# Reading a minibinder interface on a Deinococcus XRE-family regulator

The binder covers a largely hydrophobic patch of helices and loops, rimmed with charged side chains, on a putative XRE-family transcriptional regulator from Deinococcus. All structures and binding outcomes here are computer predictions, not measurements.

Target: MPARKPQPTDPLVQEVRIRVGQRIRELRLAKGMNQDEFAAAAGIHRTHPGKLENAQIDPQLSTLVKVASALGVRVDELLT

Starting binder: MSFFTLEFIDEAEREMVRELEGDPELVEVFREFAANARRARRNGDETKVAQIFYYFYRALKRELEDNPDSENLRYVLRFLERLLERYERSRQ

In silico complex, binder last:
Amino acid sequence: MPARKPQPTDPLVQEVRIRVGQRIRELRLAKGMNQDEFAAAAGIHRTHPGKLENAQIDPQLSTLVKVASALGVRVDELLT
Amino acid sequence: MSFFTLEFIDEAEREMVRELEGDPELVEVFREFAANARRARRNGDETKVAQIFYYFYRALKRELEDNPDSENLRYVLRFLERLLERYERSRQ
Repeated sequence: MPARKPQPTDPLVQEVRIRVGQRIRELRLAKGMNQDEFAAAAGIHRTHPGKLENAQIDPQLSTLVKVASALGVRVDELLT
Repeated sequence: MSFFTLEFIDEAEREMVRELEGDPELVEVFREFAANARRARRNGDETKVAQIFYYFYRALKRELEDNPDSENLRYVLRFLERLLERYERSRQ
């Protein structure tokens, strides 16, 4: 019988994590911010920009909202 | 034939608007993910639709860890769990 719950490390999610991270980096650089400046502007932990951009974590939903706000875009624009 | 039709995504969004009436910020975030999913579906990319919902599901799980008492987050999380479980069964 198939599993009833999604897998935590499903390969399907890794591809989107990479795309979101690349998009965040692109938008941050377009605004001329380094990662520390970006973390401060978004109100997130200083370690989060690097982890997000390098697809090393799943963000909290609130983190995605804060990131989009700091970059001046909607959340859907991070998912391309 | 396809599991993620535009009609399915529209119905999912209508349910969330109805069930999360008191939480407009969460509704808006759901709408953003649904909009991205619709774009992927219009491009014929069923795998990308699934990826979008998986990403959203994992972001919700992370959010609930720090907000364990949120009934609205639990509702959306359970909705996505059931959706993704049905999707996985449809592939097998």

The 92-residue binder meets the target mainly through its second and third helices. Each mutant adds one substitution to the working design, the best so far, and is compared with it.

## R91→Q

Binder R91, in helix 4, only grazes target L12. Should the binder carry R91→Q, its predicted affinity will fall sharply. The mutant has no reliable placement on the target, a loss that so faint a contact does not explain.

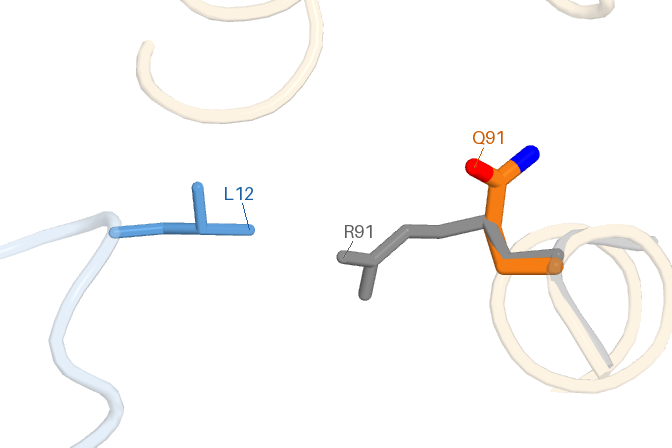
R91→Q overlaid on the earlier pose near target L12, with the old side chain gray, the new one orange and target residues blue. These views use one predicted model apiece and draw its polar contacts as dashes; the text counts only contacts that most of the models share.

## A35→K

Binder A35, in helix 2, brushes target D76. A35→K appears to impair modelled binding severely. The binder docks differently, and the lysine finds no lasting partner, not even the aspartate. A long side chain may not fit the original arrangement.

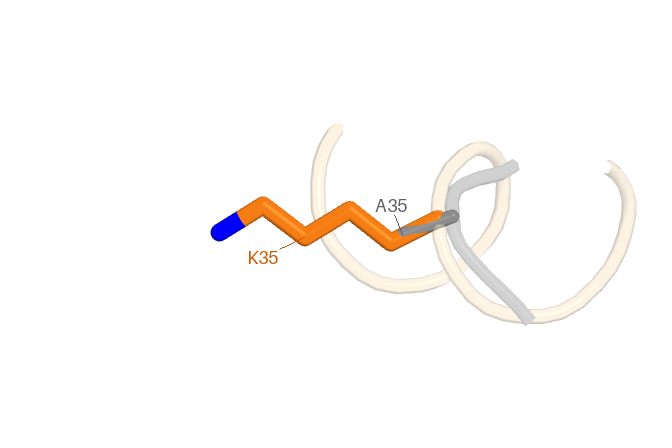
A35→K, with the old binder overlaid on the new pose and no target residue close enough to draw.

## R62→K

Binder R62, in helix 3, lies along target D58, P59 and Q60 and hydrogen-bonds to the D58 backbone. Relative to the working design, R62→K is predicted to be highly detrimental. No convincing complex emerges, so keeping the positive charge is evidently not enough.

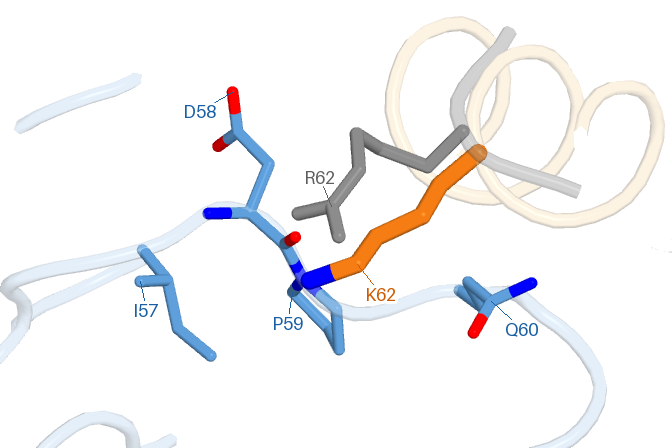
R62→K overlaid on the earlier pose beside target I57, D58, P59 and Q60.

## R39→H

Binder R39, in helix 2, forms a salt bridge with target D76. With R39→H under evaluation, the prediction is a far looser binder. Its position on the target becomes uncertain. Histidine, shorter and mostly uncharged, probably cannot sustain the bridge.

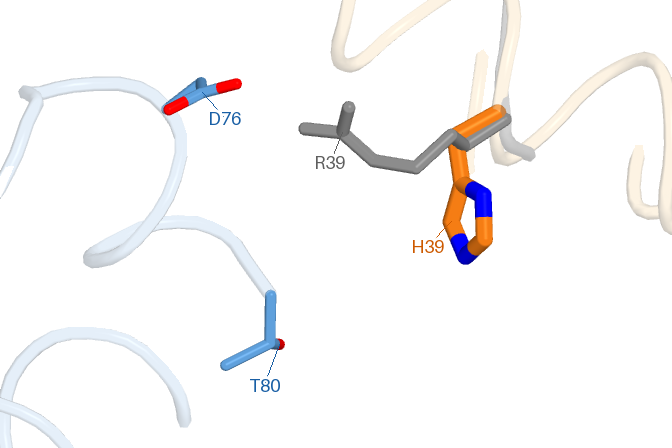
R39→H overlaid on the earlier pose near target D76 and T80.

## E32→Q

Binder E32, in helix 2, rests against target R74, V75 and D76, hydrogen-bonding to the D76 backbone while close to that residue's negative charge. Should the binder carry E32→Q, its affinity is expected to rise.

Glutamine preserves these contacts without the charge, so relief of repulsion is the likely gain. Elsewhere, binder Y54 trades target L12 for P8, and binder E81 reaches target P6. This mutant becomes the working design.

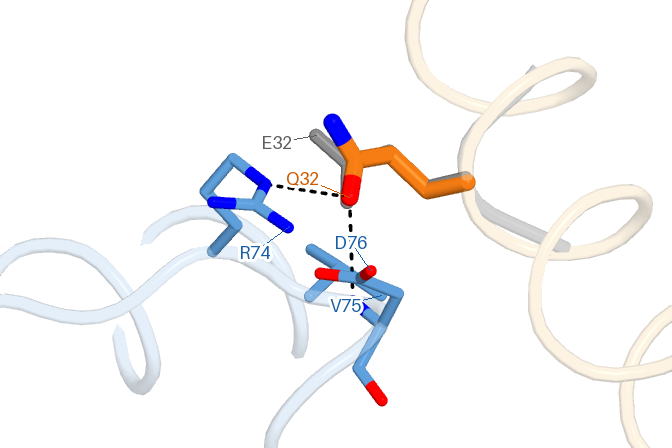
E32→Q beside target R74, V75 and D76.

## E63→H

Binder E63, in helix 3, sits against target L61 and S62, hydrogen-bonding to both backbones and to the serine side chain. E63→H appears to weaken computed binding greatly.

Histidine only skims this stretch, and binder V29 and F33 lose target L61. A carboxylate suits the exposed backbone NH groups at the start of a helix, and the ring probably cannot replace it.

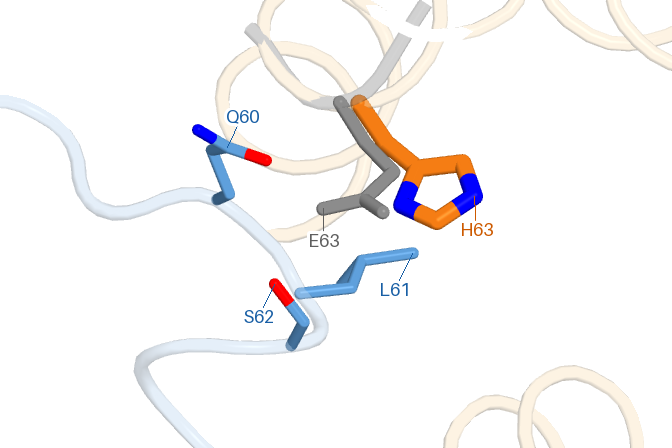
E63→H near target Q60, L61 and S62.

## Y55→M

Binder Y55, in helix 3, nestles among target V16, R17, V20, P59, L64 and L79. Y55→M is predicted to be very damaging to binding. Methionine keeps the valines and leucines but loses R17 and P59, suggesting that this pocket needs the breadth of an aromatic ring.

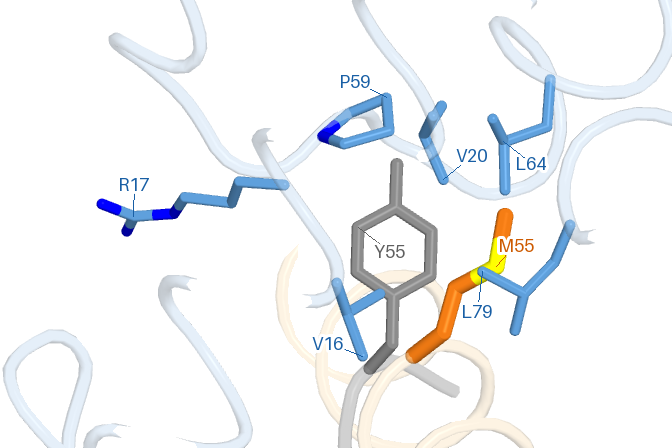
Y55→M among target V16, R17, V20, P59, L64 and L79.

## A59→L

Binder A59, in helix 3, touches target L61, and their backbones share a hydrogen bond. The A59→L mutant is modelled as a much looser binder.

Leucine meets target D58 and P59 instead, the backbone bond disappears, and binder Y55 loses target P59 and L64. The extra bulk probably prevents a close approach.

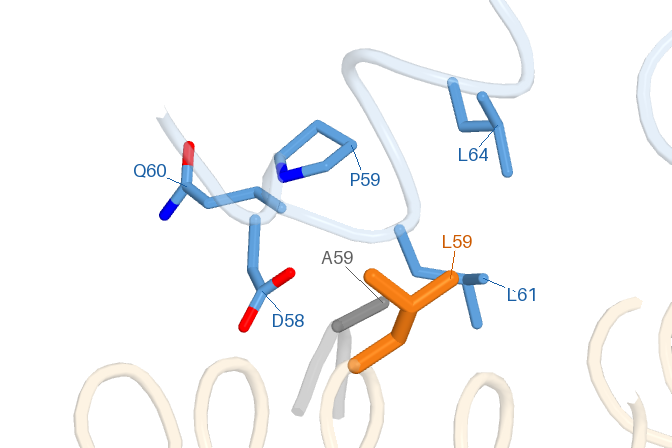
A59→L near target D58, P59, Q60, L61 and L64.

## R58→D

Binder R58, in helix 3, touches target V13 and forms a salt bridge with target D58, though it lies near the positive target R17. With R58→D, predicted affinity falls.

The new aspartate pairs with target R17 but faces the like charge of target D58 and no longer reaches V13. Exchanging one repulsion for another while losing packing seems a poor trade.

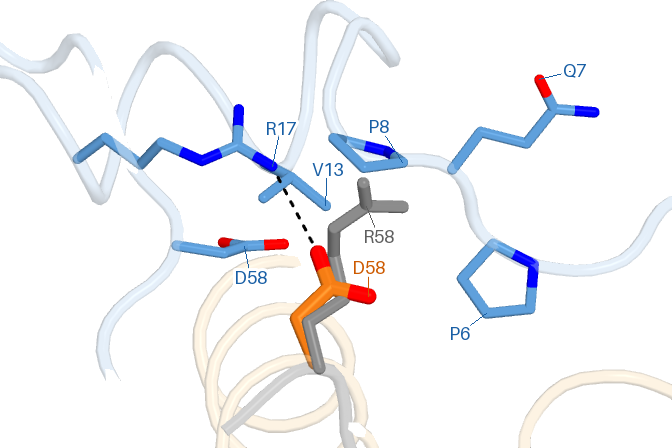
R58→D near target V13, R17 and D58.

## N36→A

Binder N36, in helix 2, contacts target D76 and L79 and hydrogen-bonds to the D76 backbone. N36→A appears to improve modelled binding.

Alanine retains the packing. Binder R39 now bonds to the D76 backbone, although binder Q32 stops doing so, and binder I52 gains target L79. A small, helix-favoring residue may let its neighbors settle closer. The working design now carries E32→Q and N36→A.

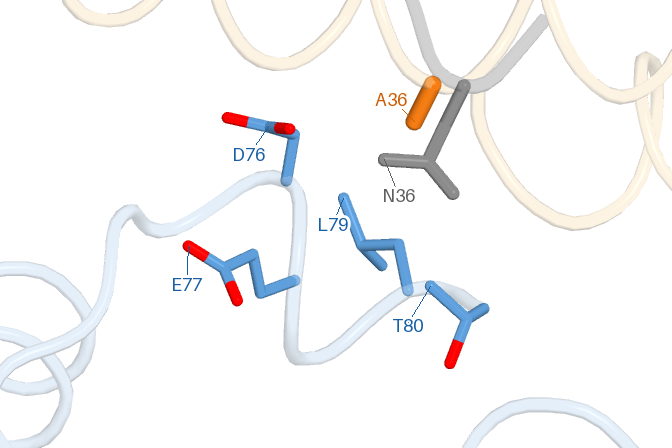
N36→A beside target D76, E77, L79 and T80.

## N67→E

Binder N67 occupies a loop and has no persistent target contact. N67→E is predicted to be neutral for binding. Glutamate also finds no partner, which probably explains the indifference, and the working design stands.

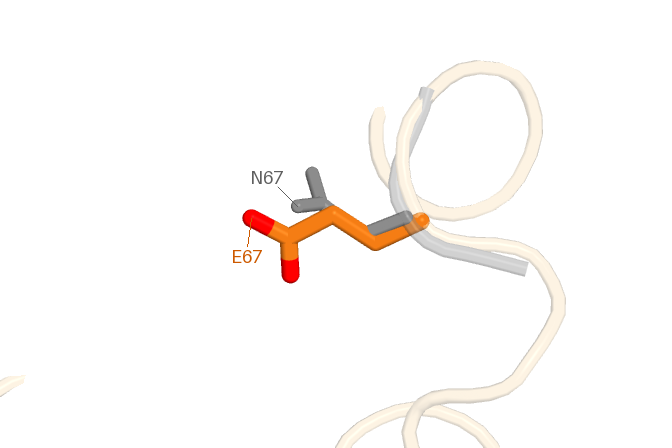
N67→E, with no target residue close enough to draw.

## V29→I

Binder V29, in helix 2, leans on target L61. The V29→I mutant is expected to bind about as tightly as the working design.

Isoleucine touches target V65 instead, and binder A59 loses its backbone bond to target L61. The new hydrophobic contact may offset the losses, but the substitution is not kept.

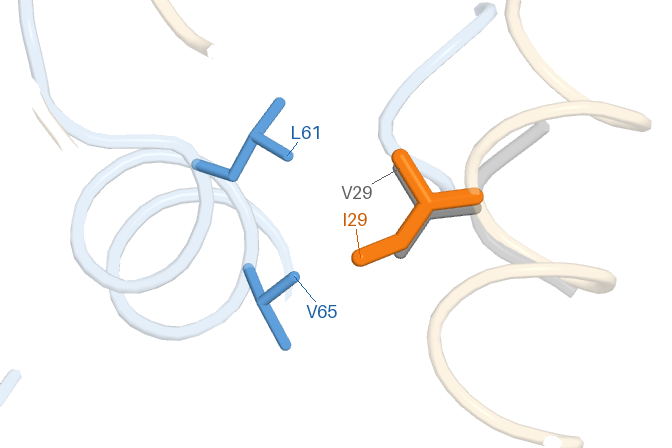
V29→I near target L61 and V65.

## K48→R

Binder K48, in helix 3, hydrogen-bonds to the backbone of target T80. Should the binder carry K48→R, its computed affinity will hold steady.

Arginine bonds to the backbones of target L79 and T80 but also presses against the positive target R19. These effects may cancel, and lysine stays.

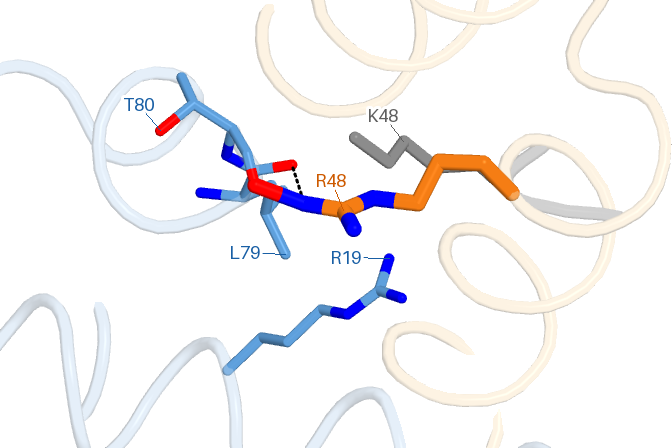
K48→R near target R19, L79 and T80.

## T47→K

Binder T47, in helix 3, makes glancing contact with target L12. T47→K appears to leave predicted binding essentially unchanged.

Lysine lies against L12 and forms a salt bridge with target E15, while binder I52 loses target L79. Exposed salt bridges often add little because water competes for both charges, which may apply here. Threonine is retained.

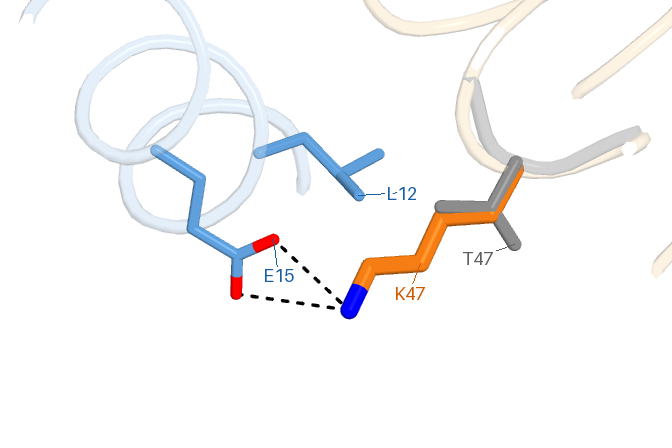
T47→K near target L12 and E15.

## R62→E

Binder R62 still lines target D58, P59 and Q60, bonding to the D58 backbone. R62→E is likely neutral for modelled binding and is not adopted.

Glutamate keeps the packing and gains a backbone hydrogen bond to target Q60, despite the like charge of target D58. Positive charge thus seems dispensable. The contacts do not explain why lysine fared so badly, though it was tested before E32→Q and N36→A, perhaps in a more fragile complex.

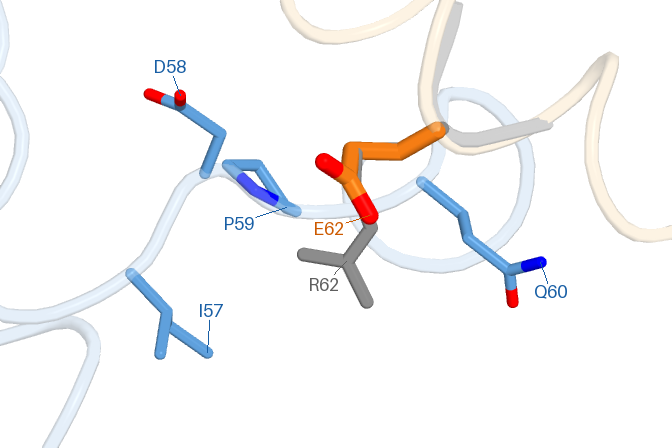
R62→E beside target I57, D58, P59 and Q60.

## E28→Y

Binder E28, in helix 2, forms a salt bridge with target R74. Evaluating E28→Y gives a binder predicted to be about as tight as the working design.

Tyrosine gives up the bridge to lie against target V75 and bond to its backbone, while binder F33 loses target L61 and V75. Gains and losses seem to balance, and glutamate remains.

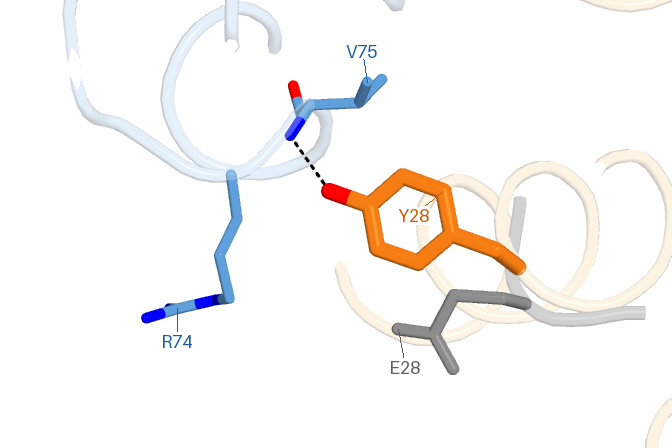
E28→Y near target R74 and V75.

## E85→A

Binder E85, in helix 4, lightly touches target A3 and R4. With E85→A, affinity is expected to stay about level. Alanine just grazes R4, suggesting that this contact contributes little, and the substitution is set aside.

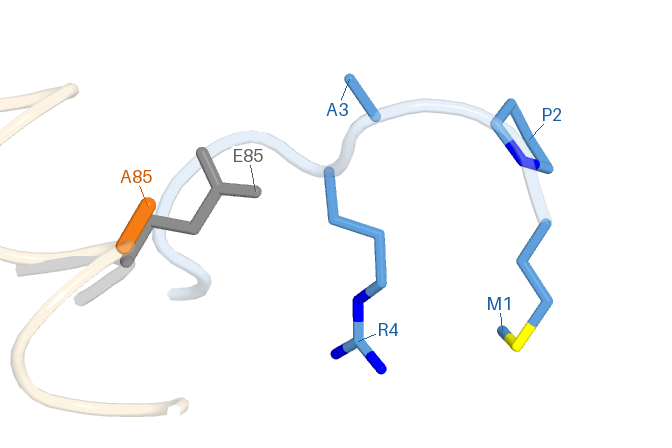
E85→A near target M1, P2, A3 and R4.

## What this target wants from a binder

The best design combines E32→Q and N36→A. Its modelled interface is confident, and it is predicted to bind far better than the starting binder.

Final binder: MSFFTLEFIDEAEREMVRELEGDPELVEVFRQFAAAARRARRNGDETKVAQIFYYFYRALKRELEDNPDSENLRYVLRFLERLLERYERSRQ

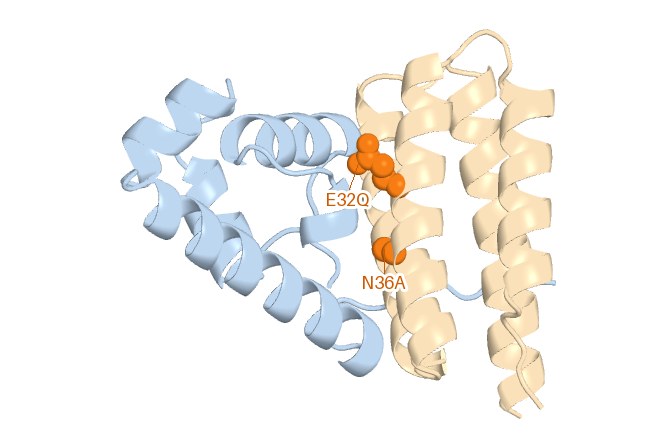
The final complex, with the target pale blue, the binder pale orange and the side chains changed from the start as orange spheres.

On binder helix 3, the predictions favor a broad aromatic at 55 to fill the hydrophobic pocket, a small residue at 59 against target L61, and glutamate at 63 to bond with target L61 and S62. Arginine is preferred over aspartate at binder position 58, where it reaches target V13 and D58.

On binder helix 2, they favor neutral glutamine at 32, alanine at 35 and 36, and arginine at 39, all gathered around target D76. Binder F33, I52 and F56 add hydrophobic contact with target L61 or L79, though they were never varied.

The models argue against bulk at binder positions 35 and 59, acids at 32 and 58, and histidine at 39 or 63. Lysine at 62 and glutamine at 91 also merit caution, though those losses remain unexplained. Binder positions 28, 29, 47, 48, 67 and 85 tolerate the substitutions tried, but new contacts at the rim bring no predicted gain.